A minibinder for a bacterial tRNA adenosine deaminase

The starting design is a helical minibinder of 90 residues that lays its fourth helix against the target, tRNA(adenine(34)) deaminase from the Bacteroidota/Chlorobiota group. All structures and binding effects here are model predictions, and experiments might show something different.

Target sequence: MNEHSIFMRRCMELAEIARQRGDSPVGSVLVLDGQIIAEGIEGGKTHRDITYHAEIEAIRQATEKLSSQDLSACTMYTTHEPCIMCSYVIRHTRISSVVMAITTGDIGGSSSAYPLLKDITIKKWGPPPELIELTS

Starting design: QNRRRRFARYLRELLRSMEEDDEYPPSPELVRLFRRAIRAIENGDDESVREVIREVRRLYNGIPRSEDGEYRRYWPARFLLYLEEYLEAQ

Structure prediction before any mutation:
């Protein structure tokens, strides 16, 4: 069983928690040195907060746990392709890899017309993360 | 074996959760594929599991990327990843 499968399974468990609460089924984890250091559960509907995305919650936990906004040693696993909001935060924290199961629609950060996860023109972001889609 | 029973038991739990989903209910075809996979796992029939994977992937790829398509892909994606994990463990 490869490590991507293990961490994505945890994301799907977190997504199921979101679904059972009445939120969209999105879950994310951040991994450092082979260990989950942060977990995020989608909460946008139940909290009436469109920024309450699983990716954002995982990043908040990781930056607090590490006392740093530099997540360049981390891999994000997430059930769904990050949207452009989450992609901005992923780029700004310099997360080095993003592993996703499901591509999203018009506002996806890698597959839409707004591919922030792939951008090479904003120098302060440094190189784009490695992007891995597990279901392709 | 105990491993096959655990995989089949968990897949039954996923099926129940999927059938209870009022917001994104599964197609009857996806439900039938779940049941086929459960039986295949219980019988040690890994070729049938590979056949189910191919059919679920076809369904997954047929879901549009428009408005609700990303969330309609949730159950097929979860199913695919679990079946692939099962096969890797064999």
């Amino acid at each position: 069983m490869n490590e991507h499968s293990i961490f994505m399974r945890r994301c799907m468990e977190l997504a199921e928690i979101a679904r059972q609460r009445g939120d969209s089924p999105v879950g994310s984890v951040l991994v450092l040195d082979g260990q989950i250091i942060a977990e995020g559960i989608e909460g946008g509907k139940t909290h009436r907060d469109i920024t309450y995305h699983a990716e954002i919650e995982a990043i908040r936990q990781a930056t607090e746990k590490l006392s740093s906004q530099d997540l360049s040693a981390c891999t994000m696993y997430t059930t769904h392709e990050p949207c452009i909001m989450c992609s901005y935060v992923i780029r700004h924290t310099r997360i080095s890899s993003v592993v996703m199961a499901i591509t999203t629609g018009d506002i996806g950060g890698s597959s839409s017309a707004y591919p922030l996860l792939k951008d090479i023109t904003i120098k302060k972001w440094g190189p784009p993360p490695e992007l891995i889609e597990l279901t392709s | 074996q105990n491993r096959r029973r655990r995989f089949a038991r968990y897949l039954r739990e996923l099926l129940r959760s999927m059938e209870e989903d009022d917001e994104y209910p599964p197609s009857p075809e996806l439900v039938r594929l779940f049941r086929r996979a459960i039986r295949a796992i219980e019988n040690g029939d890994d070729e049938s599991v590979r056949e189910v994977i191919r059919e679920v992937r076809r369904l997954y790829n047929g879901i549009p990327r428009s408005e609700d398509g990303e969330y309609r892909r949730y159950w097929p994606a979860r199913f695919l990843l679990y079946l692939e994990e099962y096969l890797e463990a064999q």

The binder's fourth helix meets the target's first helix, around Met12 to Arg19, and the loops carrying target Pro25, His80 and Ile102. The third helix reaches the target's C-terminal tail, and binder loops add polar contacts on either side. Each round edits the parent sequence, meaning the best binder so far, and is judged against it.

In the first round, Arg57→Tyr + Arg65→Gln is predicted to weaken binding to the target greatly. In the parent, Arg57 on the third helix hydrogen bonds to the backbone of target Thr135, while loop residue Arg65 bonds to target Ser111 and the Thr104 backbone. Both replacements give up positive charge and reach, which may matter, but the variant cannot be placed reliably, so its contacts are unknown.

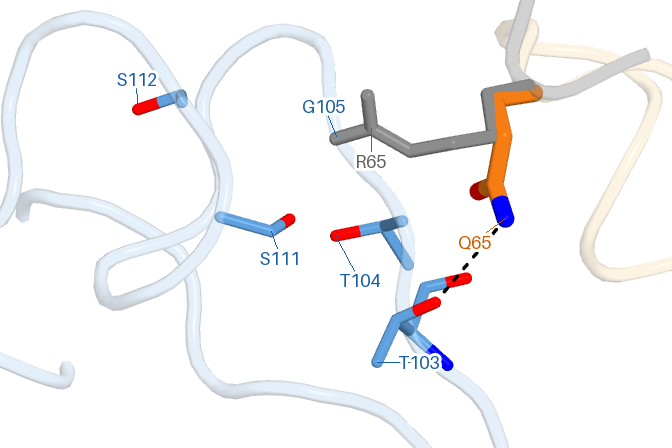
Arg65→Gln near target Thr103, Thr104 and Ser111, with the old side chain gray, the new one orange and the target's residues blue. In every panel, a dashed line is a polar contact in that particular model; the text counts only contacts that most of the models share.

If Arg57→Ser + Tyr60→Glu + Tyr71→Met were made, predicted binding would be severely compromised. Tyr60, also on the third helix, rests on target Thr135 and hydrogen bonds to it, and Tyr71 on the fourth lies against target Ser24, Pro25 and His80. Two separate patches lose an aromatic ring at once, and no dependable binding mode emerges.

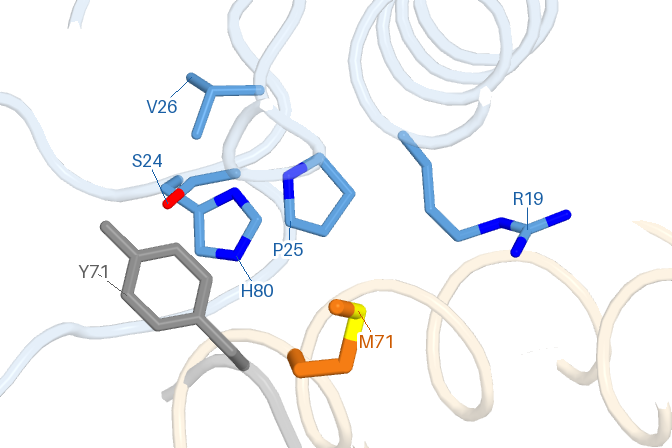
Tyr71→Met, laid onto the parent's pose, near target Ser24, Pro25 and His80.

Should Glu23→Met + Tyr60→Leu + Glu85→Ser be made, recognition of the target is expected to deteriorate sharply. Glu23, in a loop, pairs with target Lys45, and Glu85, late in the fourth helix, pairs with target Arg9. Neutral replacements cannot form these salt bridges, and leucine lacks the hydroxyl of Tyr60. With the variant's position uncertain, the losses cannot be weighed separately.

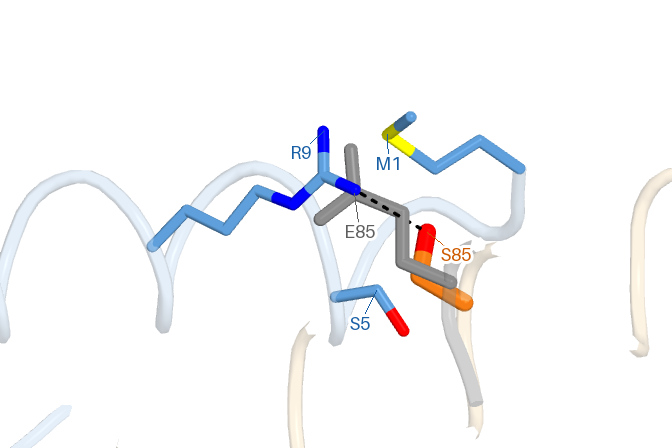
Glu85→Ser near target Met1, Ser5 and Arg9.

Arg57→Glu + Arg65→Lys + Tyr74→Glu weakens predicted binding substantially, and the complex becomes ill defined. Tyr74 normally sits mid-interface against target Met12, Ala15 and Pro25, with a hydrogen bond to target Glu16. A carboxylate would plausibly suit neither that nonpolar surface nor the neighboring acid, although both arginines change too.

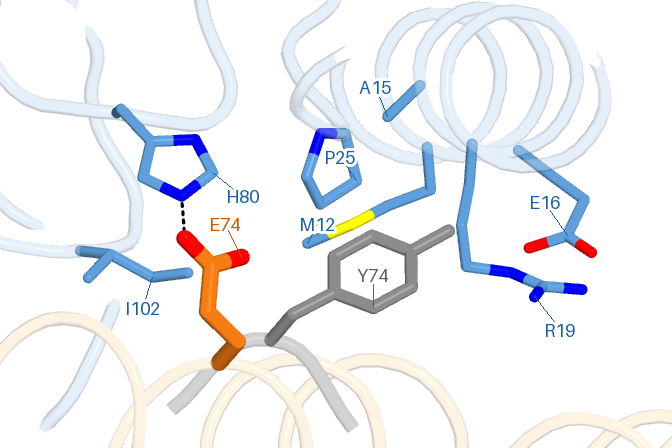
Tyr74→Glu among target Met12, Ala15, Glu16 and Pro25.

If Tyr74→Phe + Trp75→Asp were made, modelled binding would be badly compromised. Phenylalanine keeps the ring at 74 but drops the hydroxyl that bonds to target Glu16. The adjacent Trp75 lies against target Arg19, and aspartate, though opposite in charge to arginine, offers none of that broad surface. No credible arrangement remains to show which change matters more.

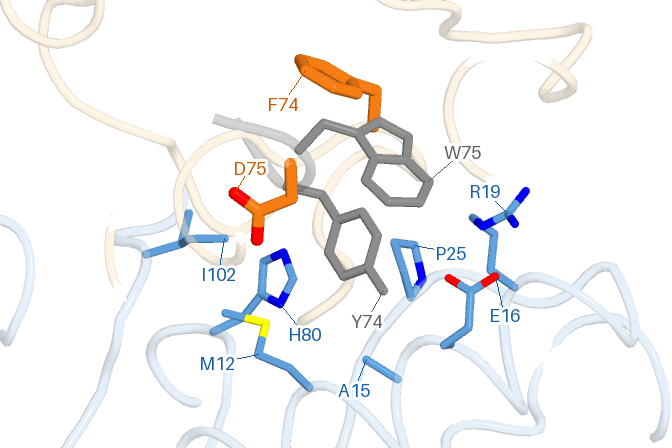
Tyr74→Phe + Trp75→Asp, laid onto the parent's pose, near target Met12, Glu16 and Arg19.

Should Glu23→Asp + Arg73→Lys be made, recognition is predicted to continue essentially unaltered. The shorter Asp23 loses the salt bridge to target Lys45. Lys73, on the fourth helix, still leans on target Ile102 but lacks arginine's hydrogen bond to the target Thr103 backbone, and Tyr60 no longer rests on target Thr135. These contacts therefore seem dispensable. With no gain, the parent stays.

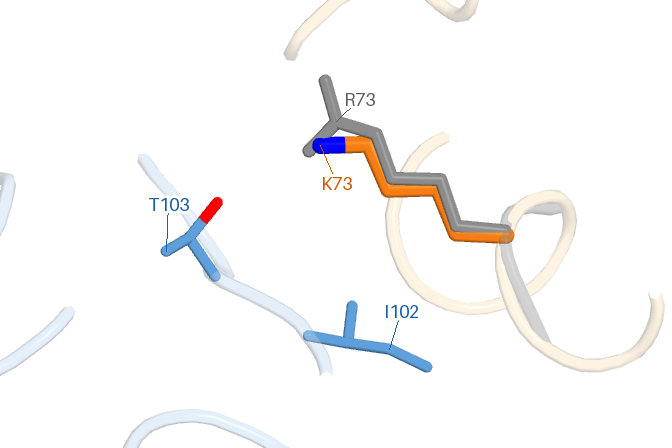
Arg73→Lys beside target Ile102 and Thr103.

Trp75→Tyr + Arg78→Trp is expected to weaken binding markedly. Arg78, on the fourth helix, lies across target Met12 and forms a salt bridge with target Glu16. The edits replace it with a bulky neutral ring and shrink the ring facing target Arg19. The variant finds no convincing seat, so aromatic character alone is evidently insufficient here.

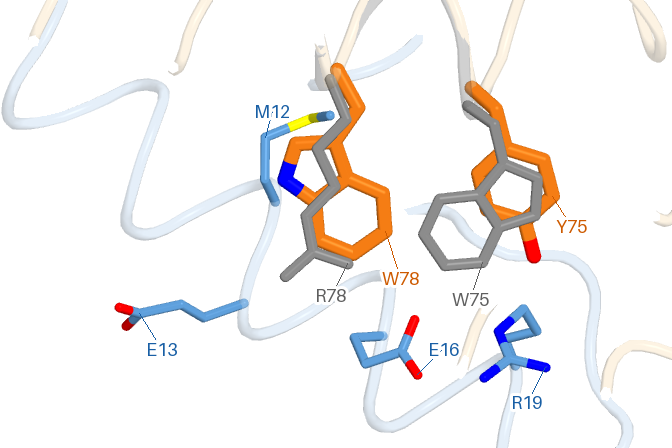
Trp75→Tyr + Arg78→Trp near target Met12, Glu16 and Arg19.

If Arg73→Gly + Trp75→Lys were made, computed binding would suffer heavily. Glycine removes the side chain that covers target Ile102 and tends to destabilize helices, while lysine would bring positive charge toward target Arg19. Either could explain why the binder's placement becomes doubtful.

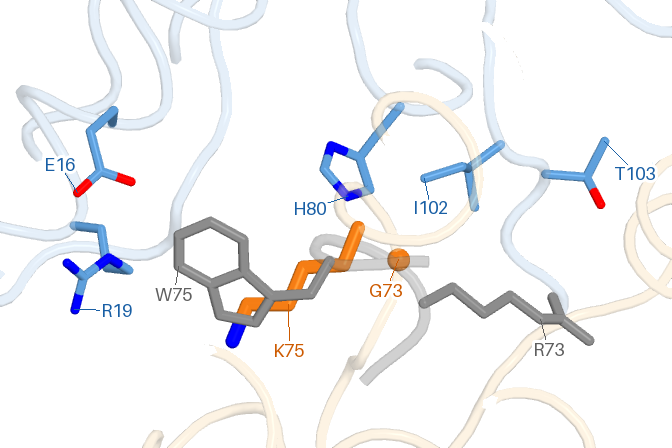
Arg73→Gly + Trp75→Lys near target Arg19, Ile102 and Thr103.

Should Asp21→Ser + Arg57→Val + Leu81→Ala be made, modelled recognition will deteriorate severely. In the parent, loop residue Asp21 forms a salt bridge with target Arg19, and Leu81 on the fourth helix nestles against target Leu134 and Thr135. Every replacement is smaller, presumably sacrificing an ion pair, a hydrogen bond and nonpolar contact together, though the resulting complex is too uncertain to inspect.

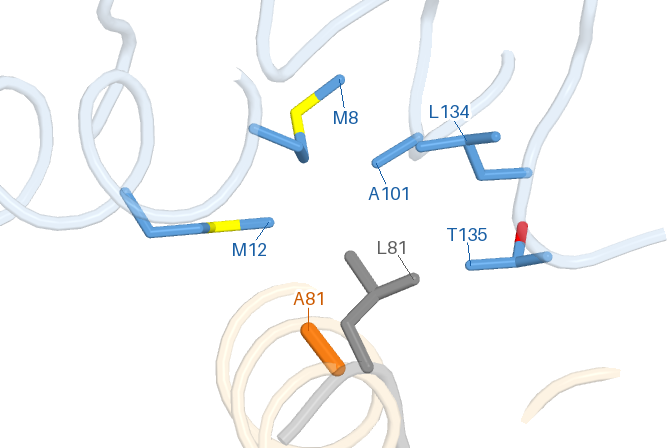
Leu81→Ala, laid onto the parent's pose, near target Met12, Leu134 and Thr135.

Arg57→His + Tyr60→Ala is predicted to weaken binding greatly, again leaving the binder without a clear position. Both edits affect the third helix's hold on target Thr135. Histidine is shorter than arginine, and alanine has neither ring nor hydroxyl, which suggests that this hold matters.

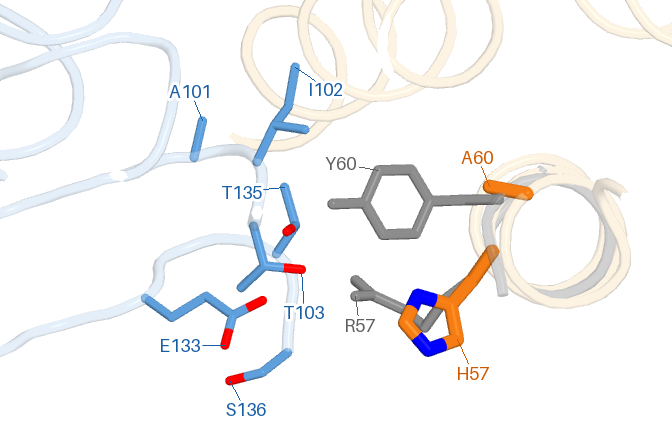
Arg57→His + Tyr60→Ala, laid onto the parent's pose, near target Ile102, Thr135 and Ser136.

If Arg57→Tyr + Tyr60→Phe were made, predicted binding would be seriously compromised. The ring at 60 survives, but the hydroxyl and guanidinium groups that bond to target Thr135 are gone, and no reliable complex forms. Bulk apparently cannot substitute for these polar groups, although neither position is tested alone.

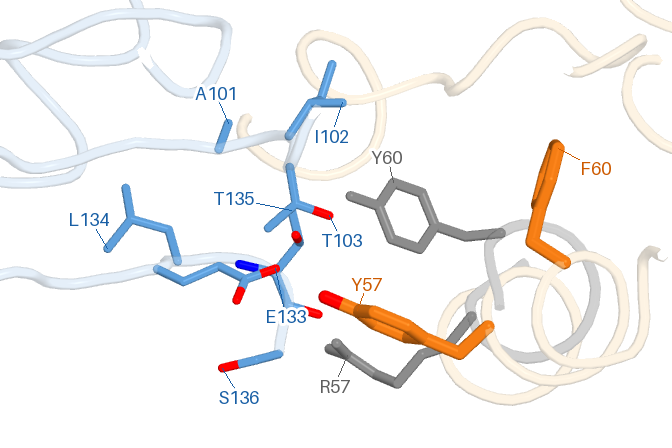
Arg57→Tyr + Tyr60→Phe, laid onto the parent's pose, near target Glu133, Thr135 and Ser136.

Should Tyr71→Asp + Tyr74→Phe + Arg78→Tyr be made, recognition is predicted to improve greatly. Asp71 gains a hydrogen bond to target Ser24 and stays against Pro25, giving up tyrosine's contact with target His80. Phe74 keeps target Met12, Ala15 and Pro25, and now lies against Glu16 instead of bonding to it. Tyr78 covers target Met12 without the old salt bridge. Elsewhere, Tyr10 on the binder's first helix gains a hydrogen bond to target Glu13 and Trp75 extends onto target Glu16, while Arg73 loses its bond to target Thr103 and Glu85 its contact with target Met1.

The target's first helix may thus prefer aromatic cover to polar bonds at Glu16, but no edit can take sole credit. Since Phe74 is accommodated here, Trp75→Asp becomes the likelier cause of the loss in the fifth round. This variant becomes the parent sequence.

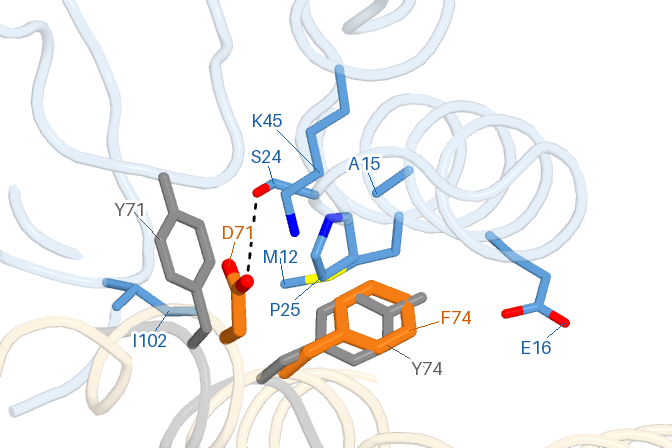
Tyr71→Asp + Tyr74→Phe near target Met12, Glu16, Ser24 and Pro25.

Glu23→Arg + Glu70→Met strengthens predicted binding to the target. Met70, on the fourth helix, keeps the backbone hydrogen bond to target His80 and lies against His80 and Thr104, as glutamate did. An uncharged side chain may be easier to bury there. Arg23 trades the salt bridge with target Lys45 for a nearby like charge, so the contacts do not readily explain the gain. Both edits pass into the parent sequence.

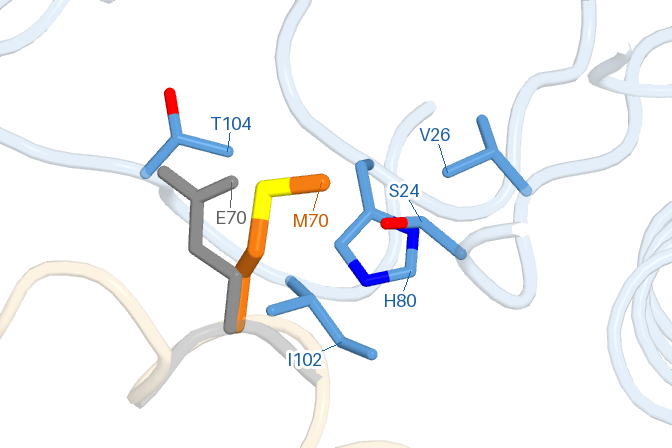
Glu70→Met near target His80, Ile102 and Thr104.

If Arg65→Gln + Trp75→Asp were made, modelled binding would be severely compromised. In this parent, Arg65 hydrogen bonds to target Thr103, and Trp75 spans target Glu16 and Arg19. Aspartate would remove that cover and put an acid near Glu16, a possible reason why the binder no longer docks convincingly.

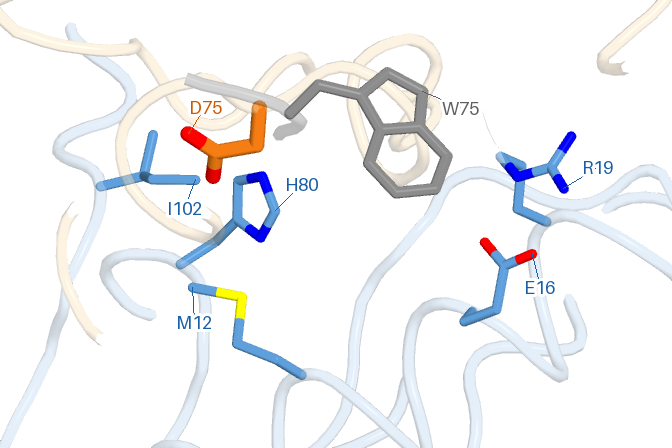
Trp75→Asp, laid onto the parent's pose, near target Glu16 and Arg19.

Should Tyr10→Arg + Asp21→Asn be made, recognition is expected to deteriorate sharply. Tyr10 rests on target Arg9 and bonds to Glu13, whereas Arg10 merely brings a like charge close to Arg9. Neutral Asn21 loses the salt bridge and only grazes target Arg19. Binder Asp71 also loses its bond to target Ser24, and binder Tyr82 its contact with target Arg9, while Tyr60 gains one with target Ile102. Poorer charge matching at both target arginines is a plausible cause.

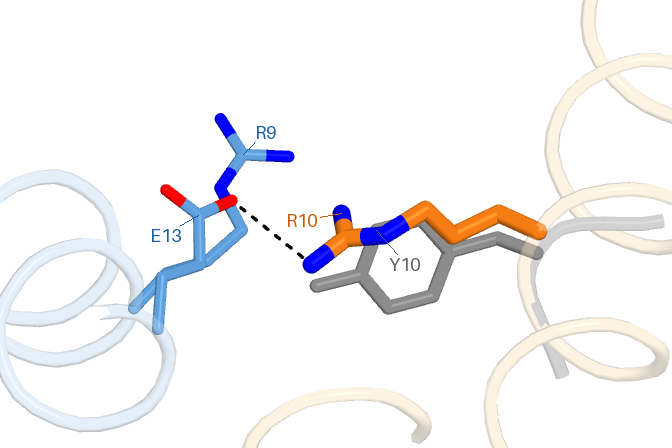
Tyr10→Arg beside target Arg9 and Glu13.

Arg3→Leu + Tyr10→Arg + Arg65→Gln is predicted to weaken binding. Position 3, on the first helix, has no lasting target contact with either side chain. Arg10 again approaches target Arg9, and Tyr82 again loses its contact there. Gln65, however, bonds to target Thr103, including its backbone, and touches Thr104, so Arg10 is the likelier liability. The loss is milder than in the previous round, hinting that Asp21 contributes, though the other edits differ too.

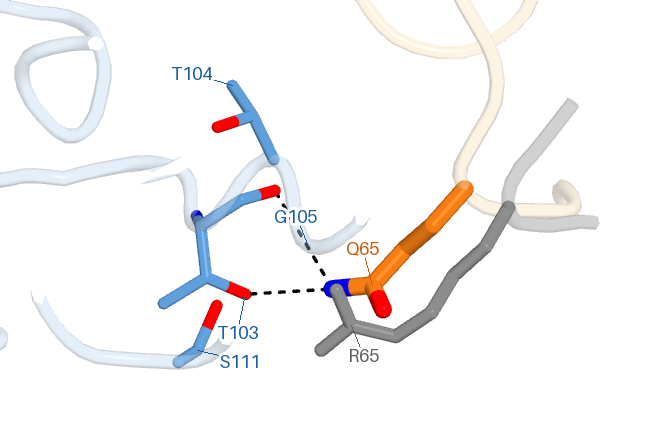
Arg65→Gln near target Thr103 and Thr104.

If Glu47→Arg + Arg65→Gln + Trp75→Asp were made, predicted binding would be badly compromised. Glu47, on the third helix, makes no persistent target contact, and reversing its charge does not rescue the other two edits. The binder's position is again unresolved. Since Gln65 can occupy an intact interface, suspicion falls mainly on the loss of Trp75.

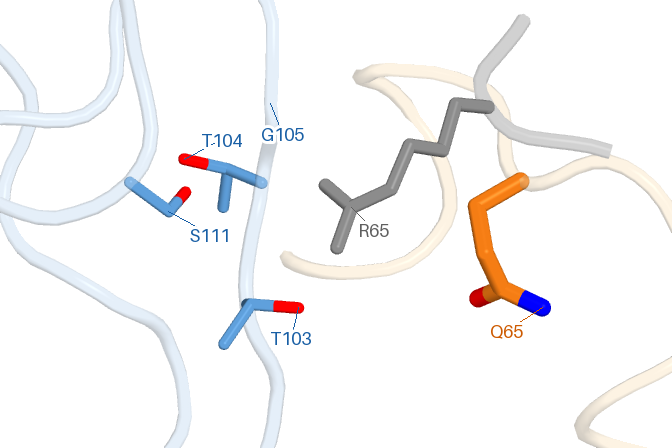
Arg65→Gln, laid onto the parent's pose, near target Thr103, Thr104 and Ser111.

The best design is the parent from the thirteenth round, carrying Glu23→Arg + Glu70→Met + Tyr71→Asp + Tyr74→Phe + Arg78→Tyr. It is predicted to bind far better than the starting design, and its interface is modelled with confidence.

Final design: QNRRRRFARYLRELLRSMEEDDRYPPSPELVRLFRRAIRAIENGDDESVREVIREVRRLYNGIPRSEDGMDRRFWPAYFLLYLEEYLEAQ

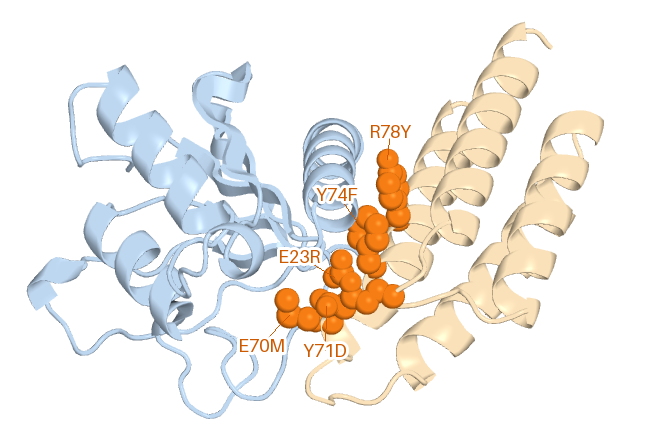
The whole final complex, with the target pale blue, the binder pale orange and the side chains that differ from the start as orange spheres.

For this target, the predictions favor a fourth helix that covers target Met12, Ala15, Glu16 and Arg19 with aromatic rings: Phe74, Trp75 and Tyr78. Alongside them, they favor a small hydrogen bond acceptor at 71 for target Ser24, methionine at 70 against target His80 and Thr104, a long side chain at 73 over target Ile102, and Leu81 against target Met12 and Leu134. Around this core, acidic Asp21 and Glu85 pair with target Arg19 and Arg9, Tyr10 meets target Arg9 and Glu13, and hydrogen bonding side chains at 60 and 65 reach target Thr135 and Thr103. The salt bridge to target Lys45 appears optional.

The predictions disfavor positive charge at 10, an acid at 74, a neutral residue at 21, and any tested replacement of Trp75 or Tyr60. Every variant lacking Arg57 also fares poorly, although the final interface shows no steady contact to explain this. Because edits always come in groups, each preference remains an inference.